# Shaping an antibody against a DUF1127 protein

A tyrosine on one helix of the target meets two antibody loops at once, offering a ring to pack against and a hydroxyl for hydrogen bonding. It belongs to a DUF1127 domain-containing protein from unclassified Alphaproteobacteria, and the binder is an antibody Fv.

Target sequence: MSIATRIAHEIPSALAVAKEVMASVSGFFSAFSRANSAAHAYDRLNHLSDAQLAARGLSREMLGEYISDMYLTD

Starting design: VH: EVQLVESGGGLVQPGGSLRLSCAASGFIVRRRGIHWVRQAPGKGLEWVAYIYARGGTTSYADSVKGRFTISADTSKNTAYLQMNSLRAEDTAVYYCAREDQYLDYDDDGEVVPVLEYWGQGTLVTVSS VL: DIQMTQSPSSLSASVGDRVTITCRASQSIGSFLAWYQQKPGKAPKLLIYSASTLQSGVPSRFSGSRSGTDFTLTISSLQPEDFATYYCQQSFIVRWTFGQGTKVEIK

A model of the two together, with the target as the first chain:
């Protein structure tokens, strides 16, 4: 058995490594996409007056928690 | 994977009480708005109550205010509707639904609440 | 509370017909209007949100539009599975309200 053949058997297959890298990258972009949506939603709601927020059943004090629950907990 | 299952409906006399349950799976109940919507036989949909437990917020329709109480139990991942002083006009199928907040990119990224996930409903009959 | 006045309360139509249902809000609600379809014995199904945005998986024959406080659901070519009751619902102000519904029946 050549040294090259032994090294190849001890290294994870390129497909298995690529699959783990792709899963990690996909998870990162999913989290980034959710963070962007959260920032958009927060900005949108924070531009409302206190009266407009109250009409929606919200308060300015709860916005961070509300946005986190809706966009960042999945 | 998101599921809502109502239970606790049945036959009850006027003036009686009943507690409905909305058992949730696939999400955490206290982190979402939960709504109750009812439908009298042969009639339309009527919004009843709302809870966002993490924010400590509840709201009720005028027709049930003072008689119904919405709550949530985090340990059971379940929302409840306690119905007291029941009347014949409370006879309906009761649905629970989860609120989602969608972004409408066609409307400058407006944040719009929707009811996408509904349970199957539970029948409450108030009759002497 | 915001009243949602839906019209007509029922209609009869044939497969292939263009069907139009209207909903009027008693005050400005922006685009905070959803349309639901309900079949007998089933929970309502979300069709359209934000007045005109199709929910995922809803056929393109459904469309929604807004003119001020007047909202319209249109089915461009009615299919057999579209015979149901349709509801509009405002989500602008807490204490959400539904229209009284429109039953679409086979002619």
């Amino acid at each position: 058995m050549s040294i090259a053949t032994r090294i190849a058997h001890e290294i994870p297959s390129a497909l298995a490594v690529a699959k783990e890298v792709m899963a990690s990258v996909s998870g990162f972009f999913s989290a980034f996409s959710r963070a962007n949506s959260a920032a958009h939603a927060y900005d949108r709601l924070n531009h409302l007056s206190d009266a407009q927020l109250a009409a929606r059943g919200l308060s300015r004090e709860m916005l961070g928690e509300y946005i986190s629950d809706m966009y960042l907990t999945d | 994977e998101v599921q809502l299952v109502e239970s606790g409906g049945g036959l009850v006399q006027p003036g009686g009480s009943l507690r409905l349950s909305c058992a949730a799976s696939g999400f955490i109940v206290r982190r979402r708005g939960i709504h109750w919507v009812r439908q009298a036989p042969g009639k339309g949909l009527e919004w009843v109550a709302y809870i966002y437990a993490r924010g400590g917020t509840t709201s009720y329709a005028d027709s049930v205010k003072g008689r119904f109480t919405i709550s949530a139990d985090t340990s059971k991942n379940t929302a409840y509707l306690q119905m007291n002083s029941l009347r014949a006009e409370d006879t309906a199928v009761y649905y629970c639904a989860r609120e989602d907040q969608y972004l409408d990119y066609d409307d400058d990224g407006e944040v719009v609440p929707v009811l996408e996930y509904w349970g199957q409903g539970t029948l409450v009959t108030v009759s002497s | 509370d915001i009243q949602m006045t839906q019209s007509p309360s029922s209609l009869s139509a044939s497969v292939g017909d263009r069907v139009t249902i209207t909903c009027r809000a008693s005050q400005s609600i922006g685009s905070f209007l959803a349309w639901y379809q309900q079949k007998p014995g089933k929970a309502p199904k979300l069709l359209i949100y934000s007045a005109s945005t199709l929910q995922s998986g809803v056929p393109s024959r459904f469309s929604g539009s807004r003119s001020g406080t007047d909202f319209t659901l249109t089915i461009s070519s009615l299919q057999p599975e579209d015979f149901a009751t349709y509801y509009c619902q405002q989500s602008f102000i807490v204490r959400w309200t539904f229209g009284q519904g429109t039953k679409v029946e086979i002619k």

Numbering is sequential along each chain, and binder residues are marked heavy or light. That tyrosine, target Y66, touches heavy Y52 in CDR-H2 and heavy E99 and Q101 in CDR-H3. The target's site also offers nonpolar surface at A41, L45, M62, M70 and Y71, positive charge at R44 and R56, and negative charge at E65, D69 and D74.

Every structure here is computed, and every gain, loss or tie is an estimate rather than a measurement. Each variant is made from the working design, the best so far, and compared with it.

## 1. Heavy R32S

What happens when heavy R32S shortens a charged side chain in CDR-H1? Predicted binding is essentially unchanged. Arginine lies against target M70 and forms a salt bridge with target D74, while serine only grazes the methionine. The bridge may be dispensable, or new contacts from heavy Y52 to target E65 and M70 may compensate.

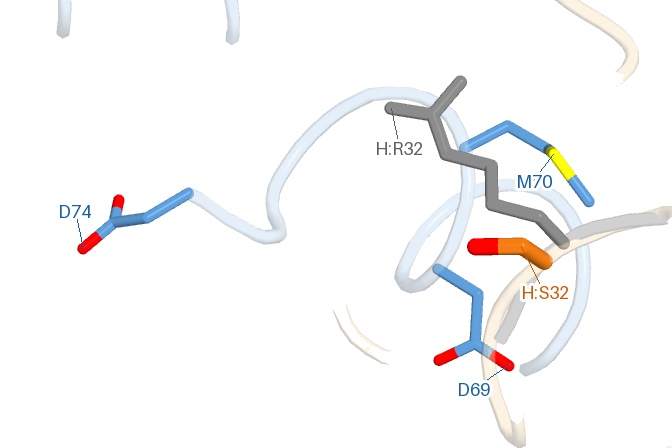
Heavy R32S beside target D69, M70 and D74, with the old side chain gray, the new one orange and target residues blue. Here and below, any dashes link polar atoms that lie close in one sampled model; the description keeps to bonds found in a majority of the models.

## 2. Heavy Y102R

How does heavy Y102R, a new charge in CDR-H3, fare? It leaves predicted binding about the same. Either side chain only brushes target Y71, so there is probably little to gain or lose, although heavy Q101 gives up its backbone hydrogen bond to that residue.

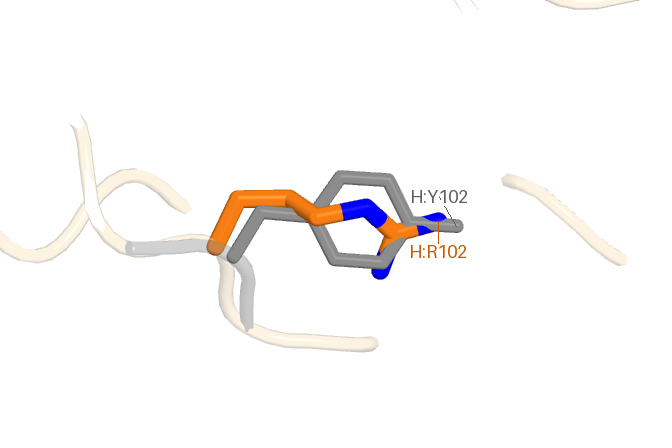
Heavy Y102R, with no target residue near enough to draw.

## 3. Heavy R32K and L103V

What about making heavy R32K and L103V together? Predicted binding hardly moves. Lysine exchanges contacts with target M70 and D74 for hydrogen bonds to the backbone of target D69 and T73. In CDR-H3, valine keeps leucine's packing against target H40 and Y71 but no longer reaches S37 and A41.

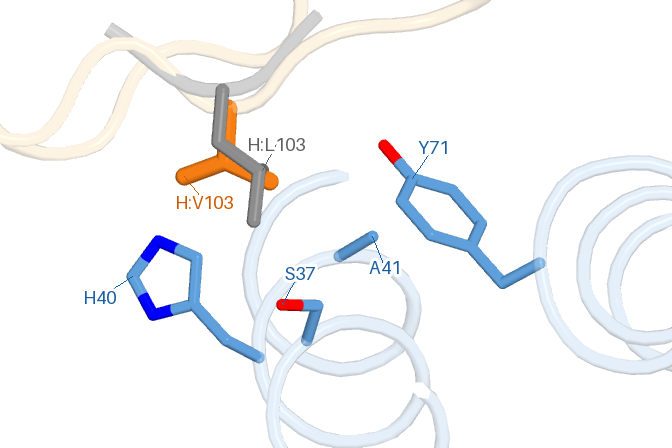
Heavy L103V with target S37, H40, A41 and Y71.

## 4. Heavy R32K

What does heavy R32K do alone? Predicted binding is again nearly unchanged. Lysine hydrogen-bonds to the backbone of target D69, replacing arginine's contacts with target M70 and D74. Taken with the serine variant, this suggests that the salt bridge is optional. The starting sequence remains the working design.

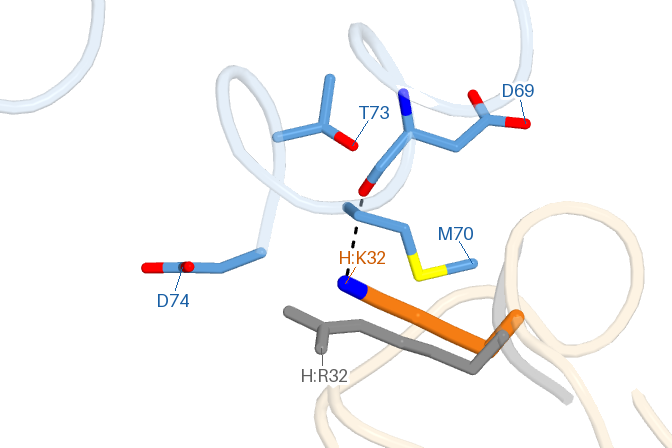
Heavy R32K with target D69, M70, T73 and D74.

## 5. Heavy Q101V

What follows when heavy Q101V makes a polar CDR-H3 position nonpolar? Predicted binding is improved, and the change is carried forward. Glutamine packs against target Y66 and M70, hydrogen-bonding to Y66 and, through its backbone, to Y71. Valine loses those bonds but rests against all three residues. These rings and the methionine plausibly suit a compact hydrocarbon, which costs less to remove from water than an amide.

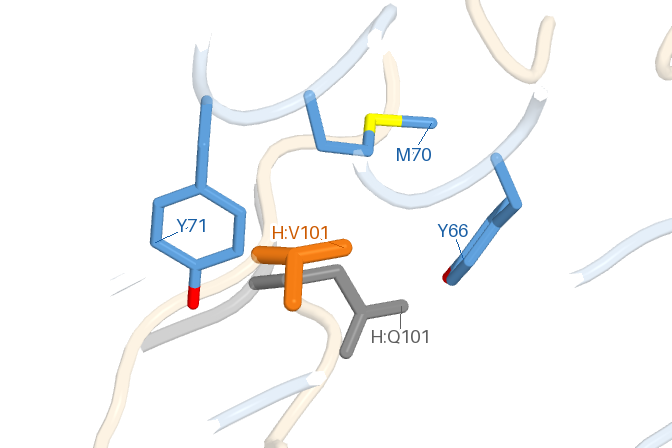
Heavy Q101V with target Y66, M70 and Y71.

## 6. Heavy L103I and light F92P

How does the design respond to heavy L103I with light F92P? The pair reduces predicted binding. Isoleucine retains target S37, H40 and Y71 but loses A41. Proline, like the phenylalanine before it, only skims target A55 and R56, though it could constrain the CDR-L3 backbone. Either change might be responsible.

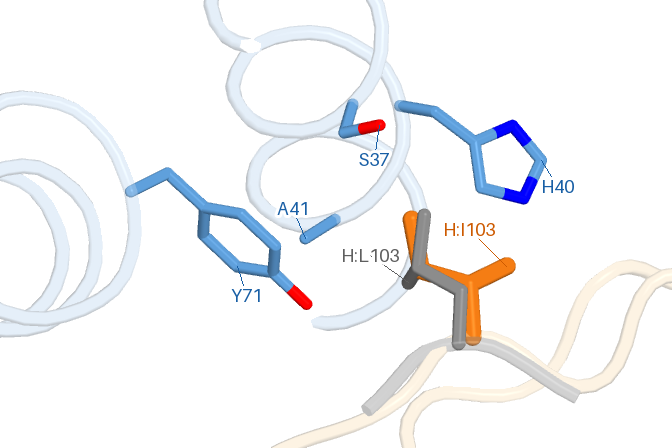
Heavy L103I with target S37, H40, A41 and Y71.

## 7. Heavy L103S and E110D

What if heavy L103S and E110D shorten two CDR-H3 side chains? Predicted binding improves, and both join the working design. Serine trades leucine's broad packing for a hydrogen bond to target Y71. Aspartate keeps glutamate's salt bridges to target R44 and R56 and adds packing against R44, perhaps holding the charge in place with less flexibility. Heavy R32 also gains hydrogen bonds to target D69 and T73. Neither change is tested alone, so the credit belongs to the pair.

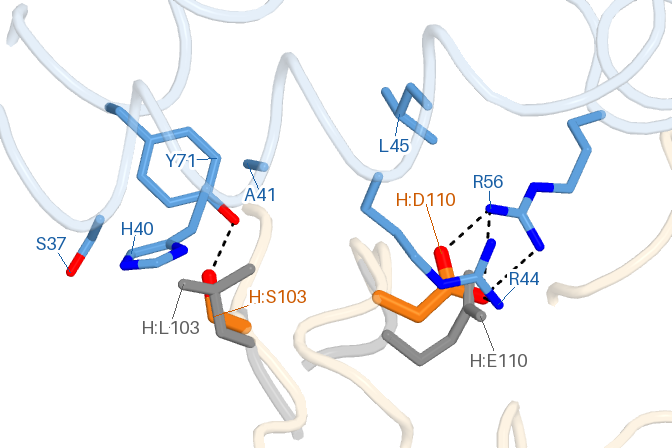
Heavy L103S and E110D with target residues including H40, R44, R56 and Y71.

## 8. Heavy V111M and light V94S

Where do heavy V111M and light V94S take us? Predicted binding is greatly reduced. In CDR-H3, methionine keeps valine's contacts with target A41 and L45 and extends to Y66, I67 and Y71. In CDR-L3, serine retains the backbone bond to target A55 but loses packing against G57. Heavy D110 also loses its salt bridge to target R56. The longer side chain may crowd the interface, though the two changes cannot be separated.

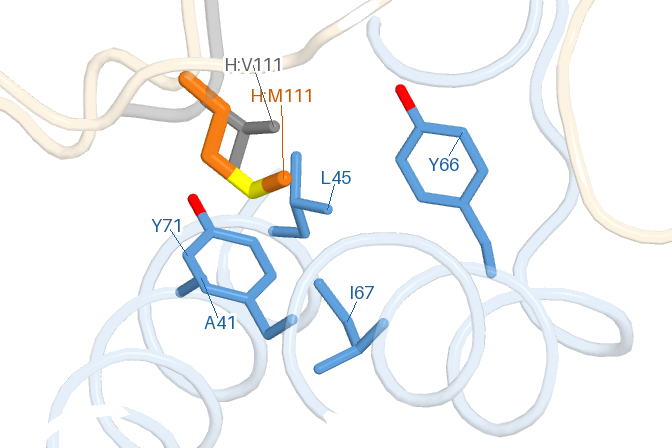
Heavy V111M with target A41, L45, Y66, I67 and Y71.

## 9. Heavy R31H and G109A

What should we expect from heavy R31H with G109A? Together they reduce predicted binding. Histidine lies against target D69 as arginine does, and alanine, like glycine, scarcely meets the target. Those contacts explain little, but heavy R32 loses its bonds to the backbone of target D69 and T73, which may reflect a shifted CDR-H1.

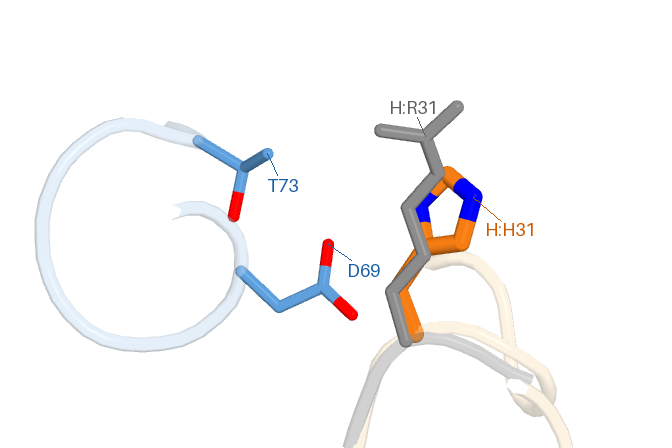
Heavy R31H with target D69 and T73.

## 10. Heavy D108N

What comes of removing a CDR-H3 charge with heavy D108N? Predicted binding stays roughly level. Aspartate and the similarly sized asparagine both make only glancing contact with target R44, so this charge probably contributes little.

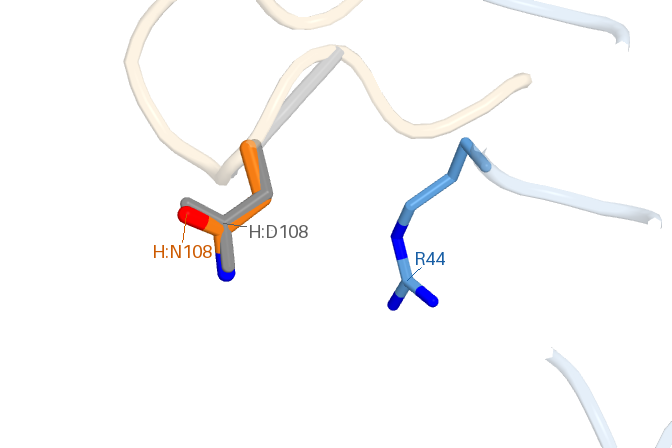
Heavy D108N with target R44.

## 11. Heavy G55P

How does CDR-H2 take the rigid ring of heavy G55P? Predicted binding is effectively unchanged. Glycine hardly reaches target M62 and E65, whereas proline settles against M62. The added packing apparently brings no net benefit, and glycine stays.

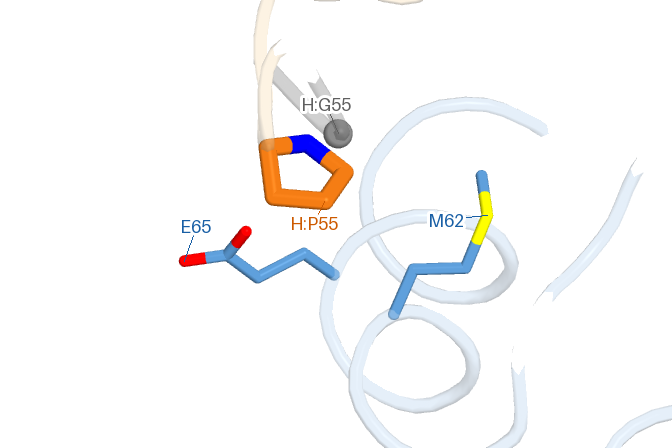
Heavy G55P with target M62 and E65.

## 12. Heavy D108W

What happens when heavy D108W brings in a large aromatic group? Predicted binding is reduced. A faint contact with target R44 becomes a backbone hydrogen bond, but heavy D110 stops packing against that arginine and heavy R32 loses its bonds to target T73. Since asparagine is tolerated here, bulk is a likelier cause than lost charge.

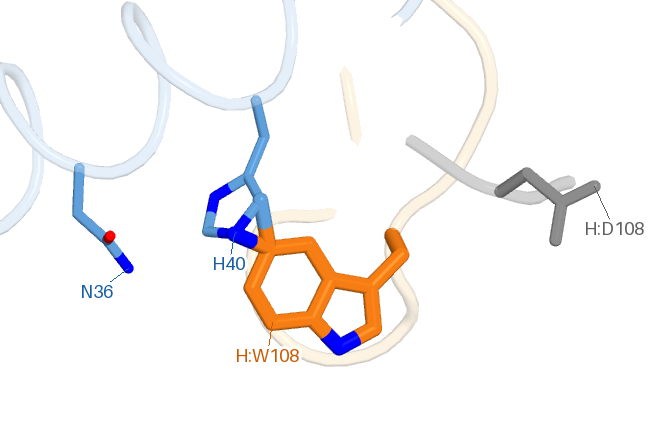
Heavy D108W with target N36 and H40, the old binder overlaid on the new pose.

## 13. Light W96Y

What does light W96Y, an aromatic swap in CDR-L3, do? It reduces predicted binding. Neither residue touches the target consistently, so the effect is presumably indirect, perhaps through support of neighboring loops. Heavy-chain contacts do rearrange: heavy Y105 gains target H40, for example, while heavy Y52 loses its bond to the backbone of target E65.

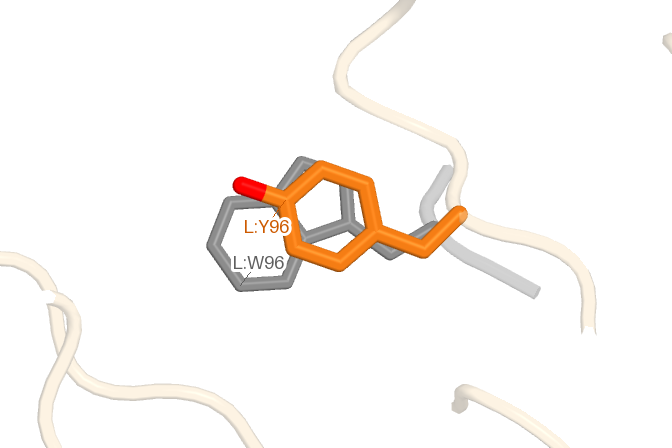
Light W96Y, with no target residue near enough to draw.

## 14. Heavy V111I

How is the extra carbon of heavy V111I received? Predicted binding is reduced. Isoleucine keeps target A41 and L45 and adds Y71, but heavy R32 and Y52 both lose contacts with target D69. As in the methionine variant, a larger side chain touches more while contacts elsewhere suffer, suggesting that valine already fits the space.

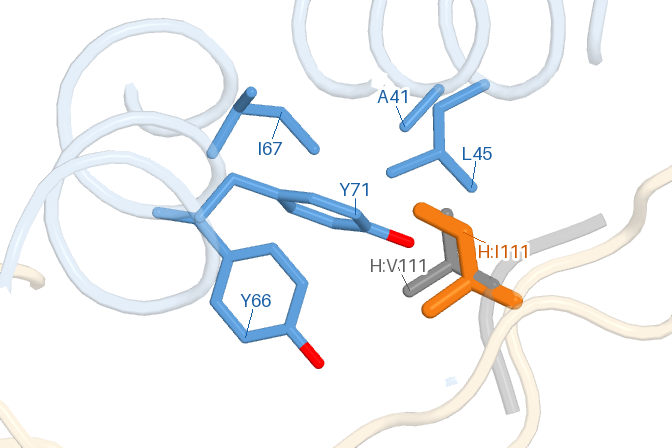
Heavy V111I with target A41, L45, Y66, I67 and Y71.

## 15. Heavy Y52P

What does proline do at another CDR-H2 position, in heavy Y52P? Predicted binding is sharply reduced. Tyrosine lies against target M62, Y66 and D69, with hydrogen bonds to D69 and the backbone of E65 and Y66. The variant cannot be placed reliably on the target, so its contacts are unknown. Losing the aromatic ring and hydroxyl is a plausible cause, as is a distorted loop.

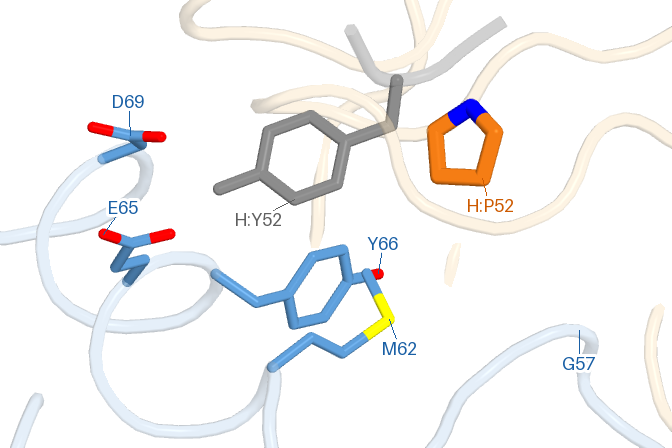
Heavy Y52P with target G57, M62, E65, Y66 and D69.

## 16. Heavy Y52N and D110Y

And what of heavy Y52N combined with D110Y? The reduction in predicted binding is large, and the modelled complex is too uncertain to read. The pair removes both the ring lying against target M62 and Y66 and the charge paired with target R44 and R56. Either loss could matter.

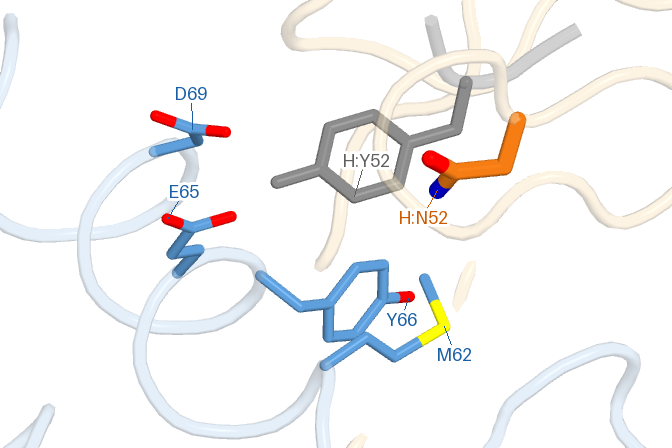
Heavy Y52N with target M62, E65, Y66 and D69.

## 17. Heavy G33V

What happens when heavy G33V adds a side chain to CDR-H1? Predicted binding is improved, and valine enters the working design. Glycine only grazes target M70 and valine only grazes target Y66, so direct contacts do not explain the gain. Heavy Y50 gains a hydrogen bond to the backbone of target G57, while heavy Y52 loses packing against target D69. Valine may steady or reposition the loops.

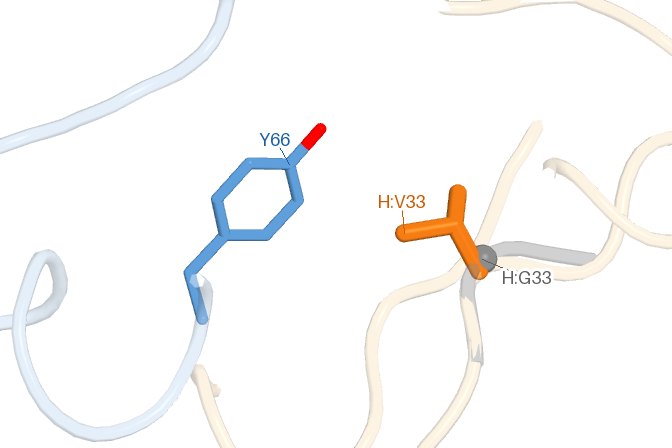
Heavy G33V with target Y66.

## 18. Heavy R54Q

What is the effect of neutralizing a CDR-H2 charge with heavy R54Q? Predicted binding is about the same, and arginine stays. It rests against target E65 and D69 and forms a salt bridge with D69, whereas glutamine keeps only the E65 packing. The bridge may add little because water competes for its charges.

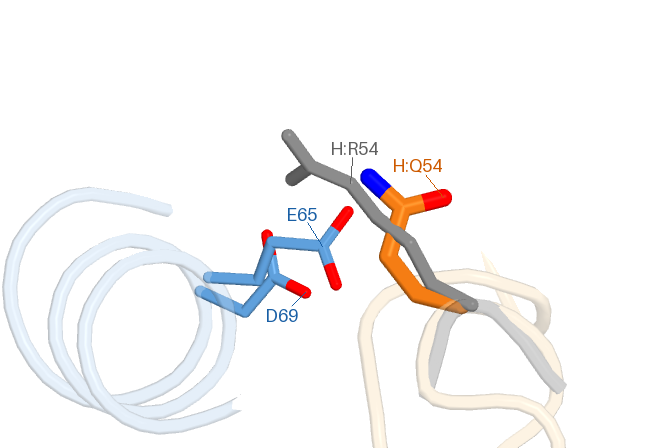
Heavy R54Q with target E65 and D69.

## What this target wants from a binder

The best design carries heavy G33V, Q101V, L103S and E110D. Its predicted binding is greatly improved over the start, and its interface is modelled with confidence.

Final design: VH: EVQLVESGGGLVQPGGSLRLSCAASGFIVRRRVIHWVRQAPGKGLEWVAYIYARGGTTSYADSVKGRFTISADTSKNTAYLQMNSLRAEDTAVYYCAREDVYSDYDDDGDVVPVLEYWGQGTLVTVSS VL: DIQMTQSPSSLSASVGDRVTITCRASQSIGSFLAWYQQKPGKAPKLLIYSASTLQSGVPSRFSGSRSGTDFTLTISSLQPEDFATYYCQQSFIVRWTFGQGTKVEIK

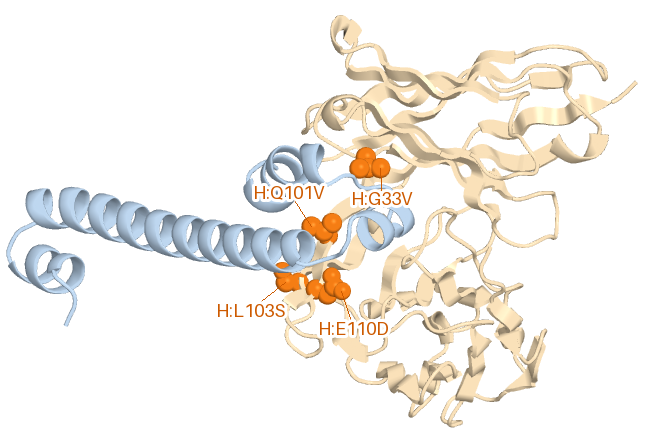
The whole final complex, with the target pale blue, the binder pale orange and side chains that differ from the start as orange spheres.

The predictions favor tyrosine at heavy 52, packed against target M62 and Y66, and a compact nonpolar valine at heavy 101 against target M70 and Y71. They favor serine at heavy 103 together with aspartate at heavy 110, the first hydrogen-bonded to target Y71 and the second paired with target R44 and R56. Valine suits heavy 111, against target A41 and L45. Valine at heavy 33 and tryptophan at light 96 are preferred despite little direct contact. Heavy E99 bonds to target Y66, and light F32 and V94 lie against target R56, though no variant isolates their contributions.

The predictions argue against replacing heavy Y52, enlarging heavy V111 or placing a bulky ring at heavy 108. By contrast, the salt bridges from heavy R32 and R54 each appear optional. This target seems to reward side chains that fit without disturbing their neighbors more than those that simply touch more of it.